# Mutating a minibinder against the nitrite reductase small subunit

The target is the nitrite reductase (NADH) small subunit from Halobacteria.

Target sequence: MADQTNRGAGVSRVVGSTDEISKGEPLVVDVDDEEIAVFYEDGEYFAVNNVCPHQGGPLGEGKVEDKCVYCPWHGWGFDIESGDHPHSDHSVETYSVTVEGDEIRVER

Starting binder: GPAEAQAFARSNGLTDPDDIAIYAAALQILRRYRRRGLMRQLRRLLARIRRRNPQMSRILRRALA

Structure prediction before any mutation:
């Protein structure tokens, strides 16, 4: 079974270490002029754009519950894996996260 | 506290209840950024608020002074 997937040449960046993040306490980082919120939830890592598409609230400062983050401005909830707002066409951009040893890497 | 932040926002001319609530949430976050030395995050959040609501940004800067 040859997987000839032509993965893009996206560049991953080390954004932090695993000891800088915990469940419900996202890590907000800068990656190439974008602010990105990185989440650790139940053994998995996720990353979304930090800017709420509604009115620009900082998603990484919001409450995290059940793999959703809720913007501190108006409480809009976004699935951190898919980026989707469940009751509209709004979404946030998501990013691939890999962990090597204790290094967290985000690909844009 | 939140009530004190909201009163300050009203005394400085914010009238929309939604804006007053956002102001109070933003001030709490910005003060935490300042306490923790997260000045890049502080500047970016203030700049984003300024683009959408310049009046709110001015009041936030006064409160942070």

All structures and binding changes here are a model's predictions, not measurements.

## Round 1: A25V, Q41R, R52N

Binder Ala25, Gln41 and Arg52 touch target Trp73, Val28 and Gln55, respectively. What follows from A25V, Q41R and R52N?

The variant scores far below the starting design, which remains the reference. It has no reliable binding pose, so contacts cannot identify the cause.

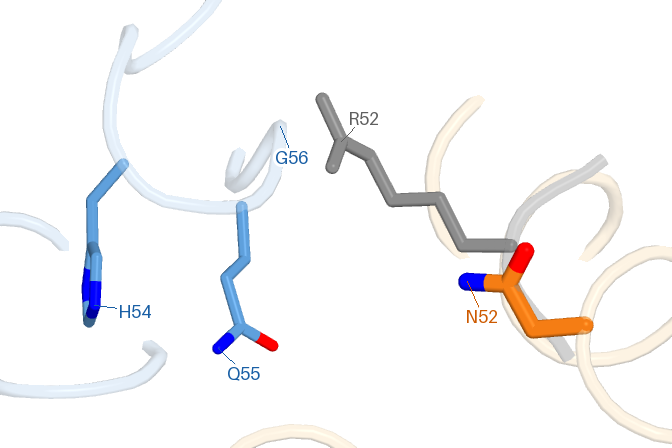
R52N overlaid on the reference pose near target Gln55, with the old side chain gray, the new orange and target residues blue. Dashes in these pictures mark polar contacts in a single prediction; a bond that most other predictions lack is treated as absent in the text.

## Round 2: A26Y, R40K, R48E

Binder Ala26 rests on target Trp73, while Arg40 and Arg48 pair with target Asp30 and Glu35. How do A26Y, R40K and R48E fare?

Predicted binding is far worse, with no dependable placement. Glu48 may repel target Glu35, and Tyr26 may crowd the tryptophan.

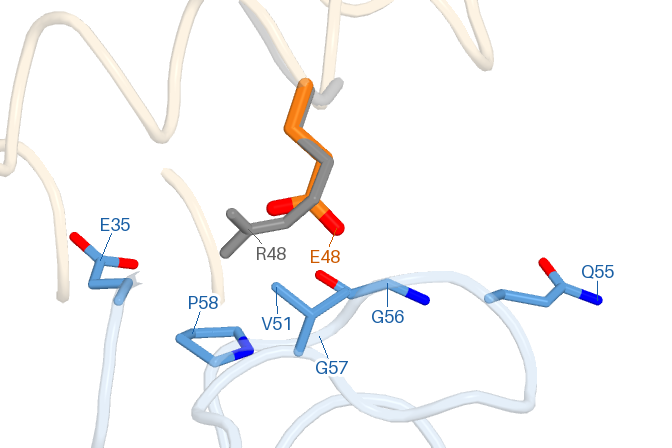
R48E overlaid on the reference pose near target Glu35, Val51 and Gly56.

## Round 3: R31M, Q41R

Binder Arg31 has no steady target partner, and Gln41 hydrogen-bonds to the target's Val28 backbone. What do R31M and Q41R do?

The pair scores far below the reference. Its position on the target is uncertain, leaving the drop unexplained.

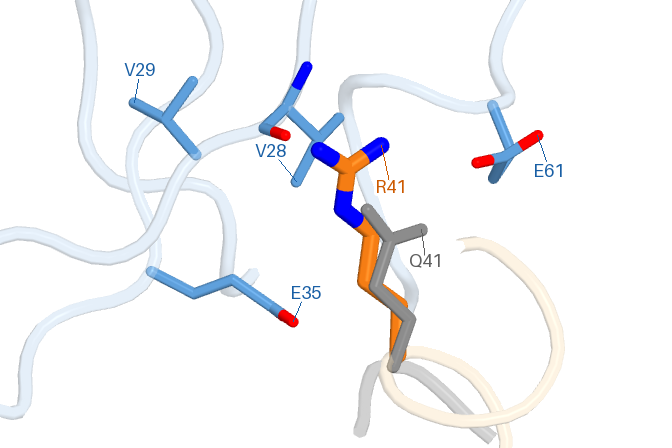
Q41R overlaid on the reference pose near target Val28 and Glu35.

## Round 4: R32N, L45K, R48L

Binder Arg32 and Arg48 form salt bridges with target Glu61 and Glu35, and Leu45 lies against target Pro58 and Trp73. What happens with R32N, L45K and R48L?

The variant is predicted to bind far worse and cannot be placed reliably. Removing salt bridges while putting a charge against nonpolar rings is a plausible cause.

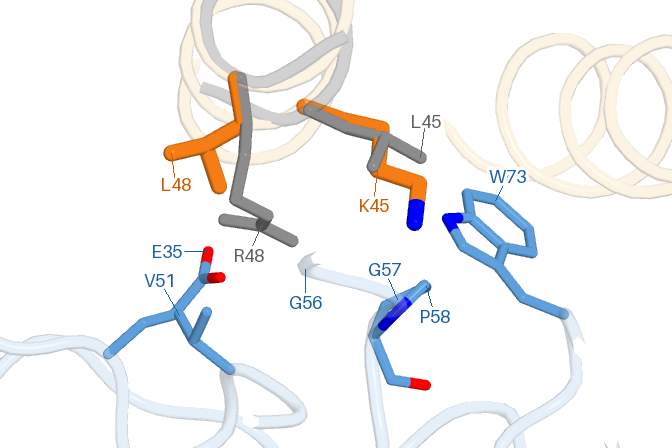
R48L and L45K overlaid on the reference pose near target Glu35, Pro58 and Trp73.

## Round 5: Q41R, I49L

Binder Gln41 meets target Val28, and Ile49 meets target Trp73. How does Q41R fare alongside I49L?

It scores far below the reference. No trustworthy pose emerges to show whether the added charge or the altered branching matters.

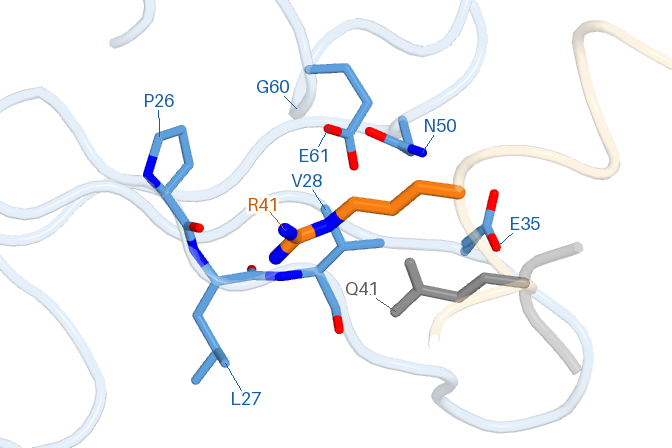
Q41R overlaid on the reference pose near target Val28 and Glu61.

## Round 6: Q41R, L42Y

Binder Leu42 has no lasting target contact, though it neighbours Gln41, the partner of target Val28. What comes of Q41R with L42Y?

This variant is predicted to bind better and becomes the reference. Arg41 keeps the backbone hydrogen bond and packing at target Val28, Tyr42 finds no steady partner, and binder Arg48 loses its packing against target Gly56.

These contacts do not explain the gain. Since Q41R fares badly in earlier combinations, Tyr42 may help indirectly, perhaps by settling the binder's third helix.

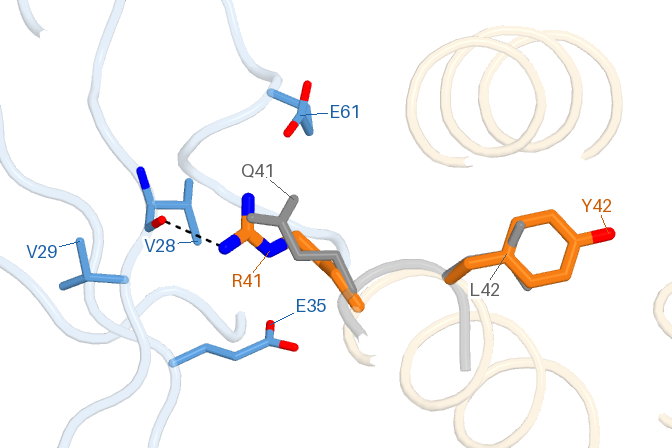
Q41R and L42Y near target Val28, Val29, Glu35 and Glu61.

## Round 7: A24K, I49L, Q55E

Binder Ile49 leans on target Trp73, while the binder's own Ala24 and Gln55 lack steady target contacts. Where do A24K, I49L and Q55E leave the design?

It scores about level with the reference, and the mutations are not kept. Leu49 only grazes the tryptophan. Binder Asp18 gains a backbone hydrogen bond with target His74 as Arg52 loses its bond to target Gln55, so gains and losses may cancel.

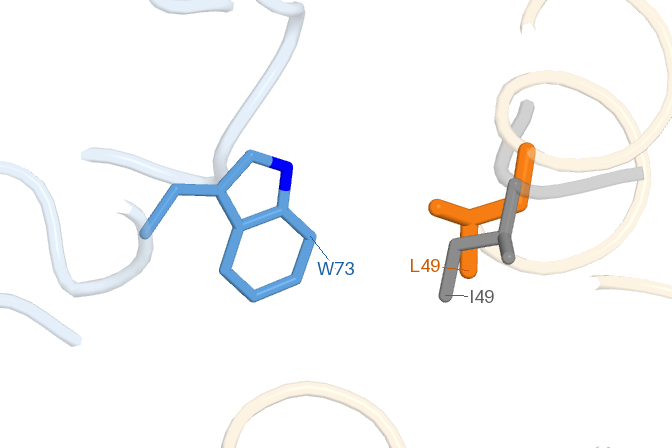
I49L beside target Trp73.

## Round 8: D18I, Y33L, R41D

Binder Asp18 brushes target His74, while Tyr33 and Arg41 hydrogen-bond to target Glu61 and the Val28 backbone. What is the effect of D18I, Y33L and R41D?

Modelled binding is far worse, and the pose is unresolved. Leucine lacks tyrosine's hydroxyl and Asp41 brings negative charge toward an acidic surface, so either could contribute.

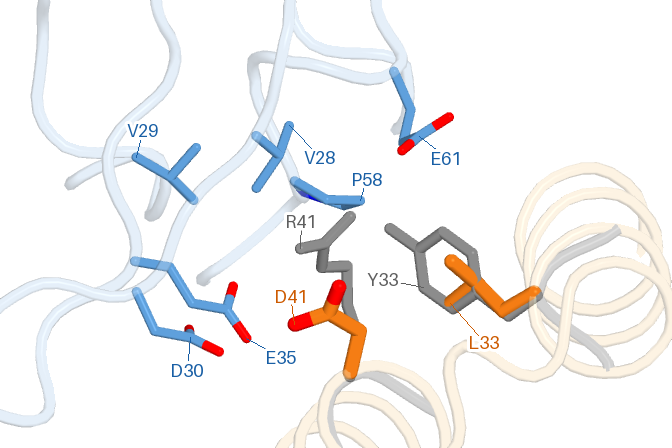
R41D and Y33L overlaid on the reference pose near target Val28, Asp30 and Glu61.

## Round 9: D18E, A21R, R52N

Binder Asp18 scarcely reaches target His74, Ala21 has no regular partner, and Arg52 bonds to the target's Gln55 backbone. How do D18E, A21R and R52N compare?

They score above the reference, and all three carry forward. Glu18 now rests against target His74, probably through its extra reach. Asn52 preserves the backbone bond and packing with a compact amide, while Arg21 makes no steady contact. No mutation can be credited alone.

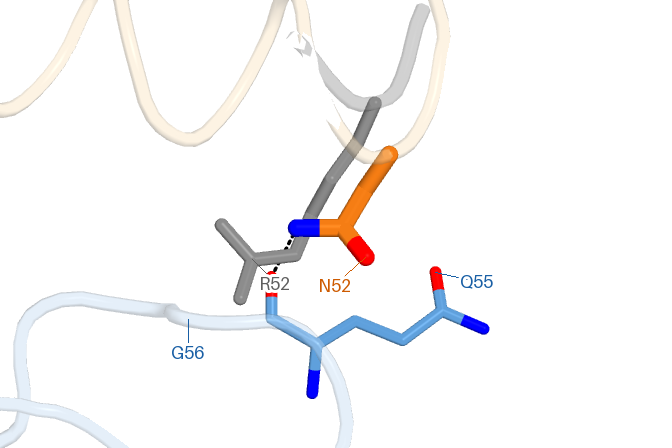
R52N beside target Gln55 and Gly56.

## Round 10: R32Y, R48W

Binder Arg32 pairs with target Glu61, and Arg48 engages target Glu35, Val51 and Gly56. What if R32Y and R48W put aromatic rings there?

The design is predicted to bind far worse, without a credible pose. Neither ring can form a salt bridge, and tryptophan may fit poorly where a flexible arginine lies.

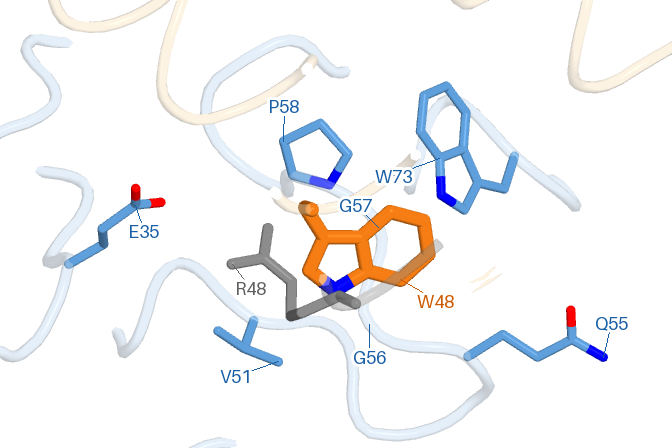
R48W near target Glu35, Val51 and Gly56.

## Round 11: R41Q, N52L

Binder Arg41 and Asn52 hydrogen-bond to the target backbone at Val28 and Gln55. What do R41Q and N52L change?

The result scores below the reference. Gln41 retains its bond, whereas Leu52 keeps only the packing, and binder Arg40 switches from target Asp33 to Asp30. The missing hydrogen bond may be the cost, though the lost charge could also matter.

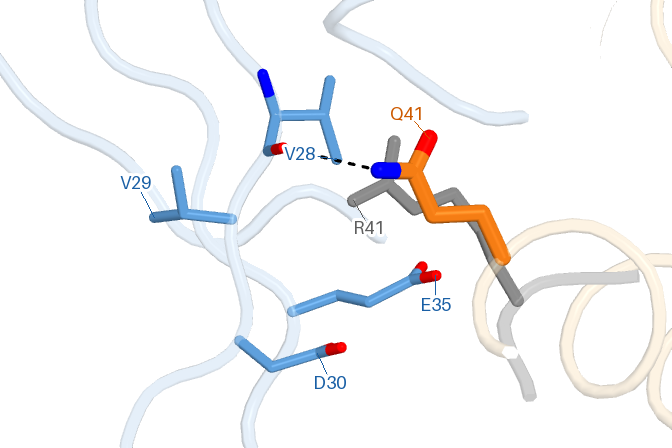
R41Q near target Val28, Asp30 and Glu35.

## Round 12: I22L, Y33N

Binder Ile22 sits against target Trp73 and His74, and Tyr33 both packs and hydrogen-bonds with target Glu61. How does the design respond to I22L and Y33N?

It is predicted to bind far worse. Leu22 loses the histidine contact, and Asn33 keeps the hydrogen bond without the packing. Binder Arg41 trades its bond to target Val28 for a salt bridge with Glu61. Shape seems to matter here, and the new polar contacts apparently cannot compensate.

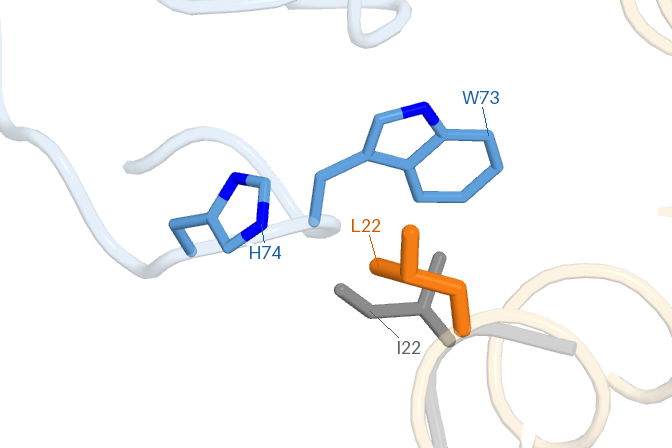
I22L beside target Trp73 and His74.

## Round 13: R41H, R48G

Binder Arg41 bonds to target Val28, while Arg48 spans target Glu35, Val51 and Gly56. What results from R41H and R48G?

Predicted binding is worse. Gly48 holds no steady contact, and His41 gives up the backbone bond but hydrogen-bonds to target Glu35, which binder Arg44 now touches too. That partial replacement may explain why the drop is milder than in other rounds removing Arg48.

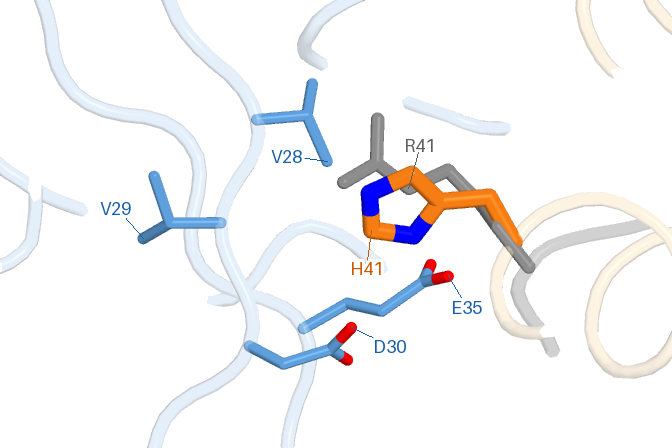
R41H near target Val28 and Glu35.

## Round 14: R44K, L45F

Binder Arg44 bridges target Asp30 and Asp33, and Leu45 touches target Pro58. What do R44K and L45F bring?

The variant scores far below the reference. Lys44 holds only Asp33 of that acidic pair. Phe45 adds contact with target Trp73, but binder Ile49 loses that ring and Tyr33 loses target Glu61. The bulkier phenylalanine may be displacing its neighbours.

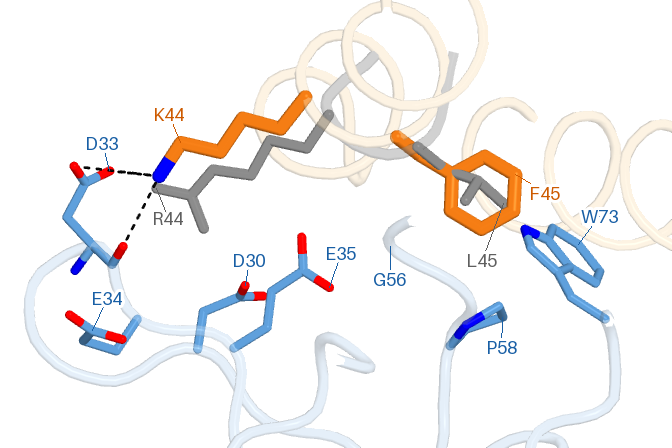
R44K and L45F near target Asp30, Asp33, Pro58 and Trp73.

## Round 15: R32K, L45E, N52Q

Binder Arg32, Leu45 and Asn52 contact target Glu61, Pro58 and Gln55, respectively. Where do R32K, L45E and N52Q land?

They score far below the reference. Lys32 retains the salt bridge, but Gln52 only skims its partner. Glu45 hydrogen-bonds to target Trp73 while binder Ala26 and Ile29 come away from it, suggesting that charge disrupts this nonpolar cluster.

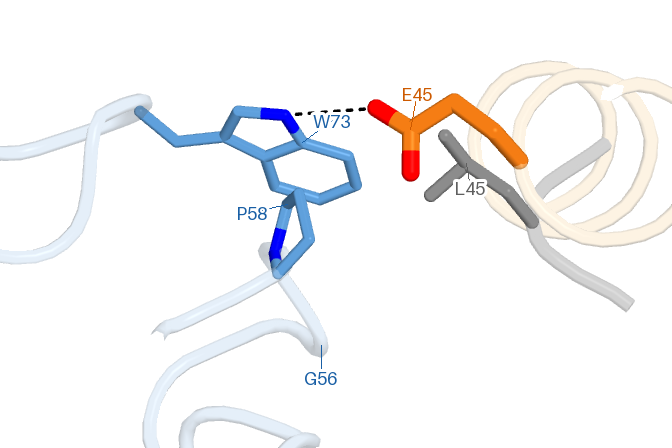
L45E near target Gly56, Pro58 and Trp73.

## Round 16: R41N, N52K

Binder Arg41 and Asn52 reach the target backbone at Val28 and Gln55. What happens when R41N shortens one and N52K lengthens the other?

The design is predicted to bind far worse. Both backbone bonds disappear: Asn41 makes only glancing contacts, and Lys52 merely lies against target Gln55. These sites probably need a hydrogen-bonding group of suitable reach and geometry.

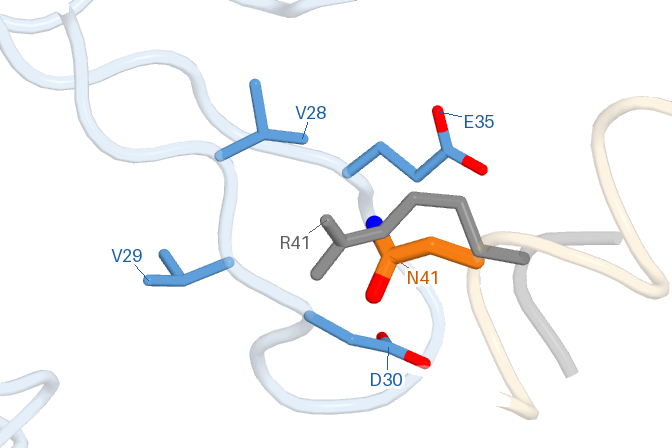
R41N near target Val28, Val29, Asp30 and Glu35.

## The final design: D18E, A21R, Q41R, L42Y, R52N

The best design comes from round 9, includes the mutations of round 6, and scores far above the start.

Final sequence: GPAEAQAFARSNGLTDPEDIRIYAAALQILRRYRRRGLMRRYRRLLARIRRNNPQMSRILRRALA

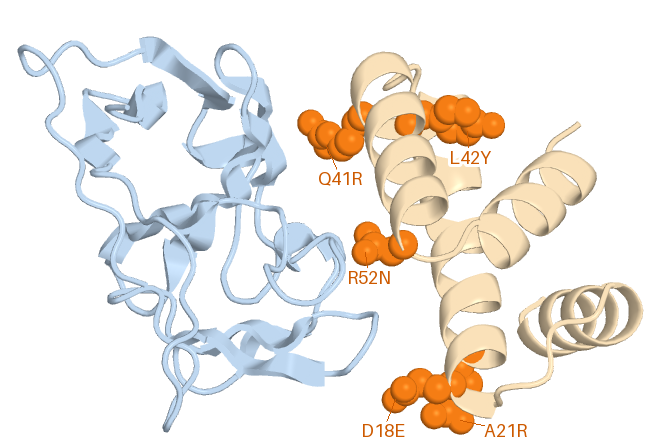
The final complex, with the target pale blue, the binder pale orange and side chains that differ from the start as orange spheres.

## What this target wants

The predictions favor a nonpolar centre, with binder Ile22, Ala26, Ile29 and Ile49 around target Trp73 and binder Leu45 on target Pro58. Around it, they favor arginines facing acids: binder Arg32 at target Glu61, Arg40 and Arg44 at the target's Asp30–Asp33 stretch, and Arg48 at target Glu35.

They also favor side chains that both pack and hydrogen-bond, as binder Tyr33, Arg41 and Asn52 do at target Glu61, Val28 and Gln55. Binder Glu18 adds packing against target His74, while Arg21 and Tyr42 accompany gains without steady target contact.

Although these mutations come in groups, the predictions argue against charge or extra bulk at binder position 45, replacing Arg48, shrinking Tyr33, and giving up the bonds from positions 41 and 52 to the target backbone.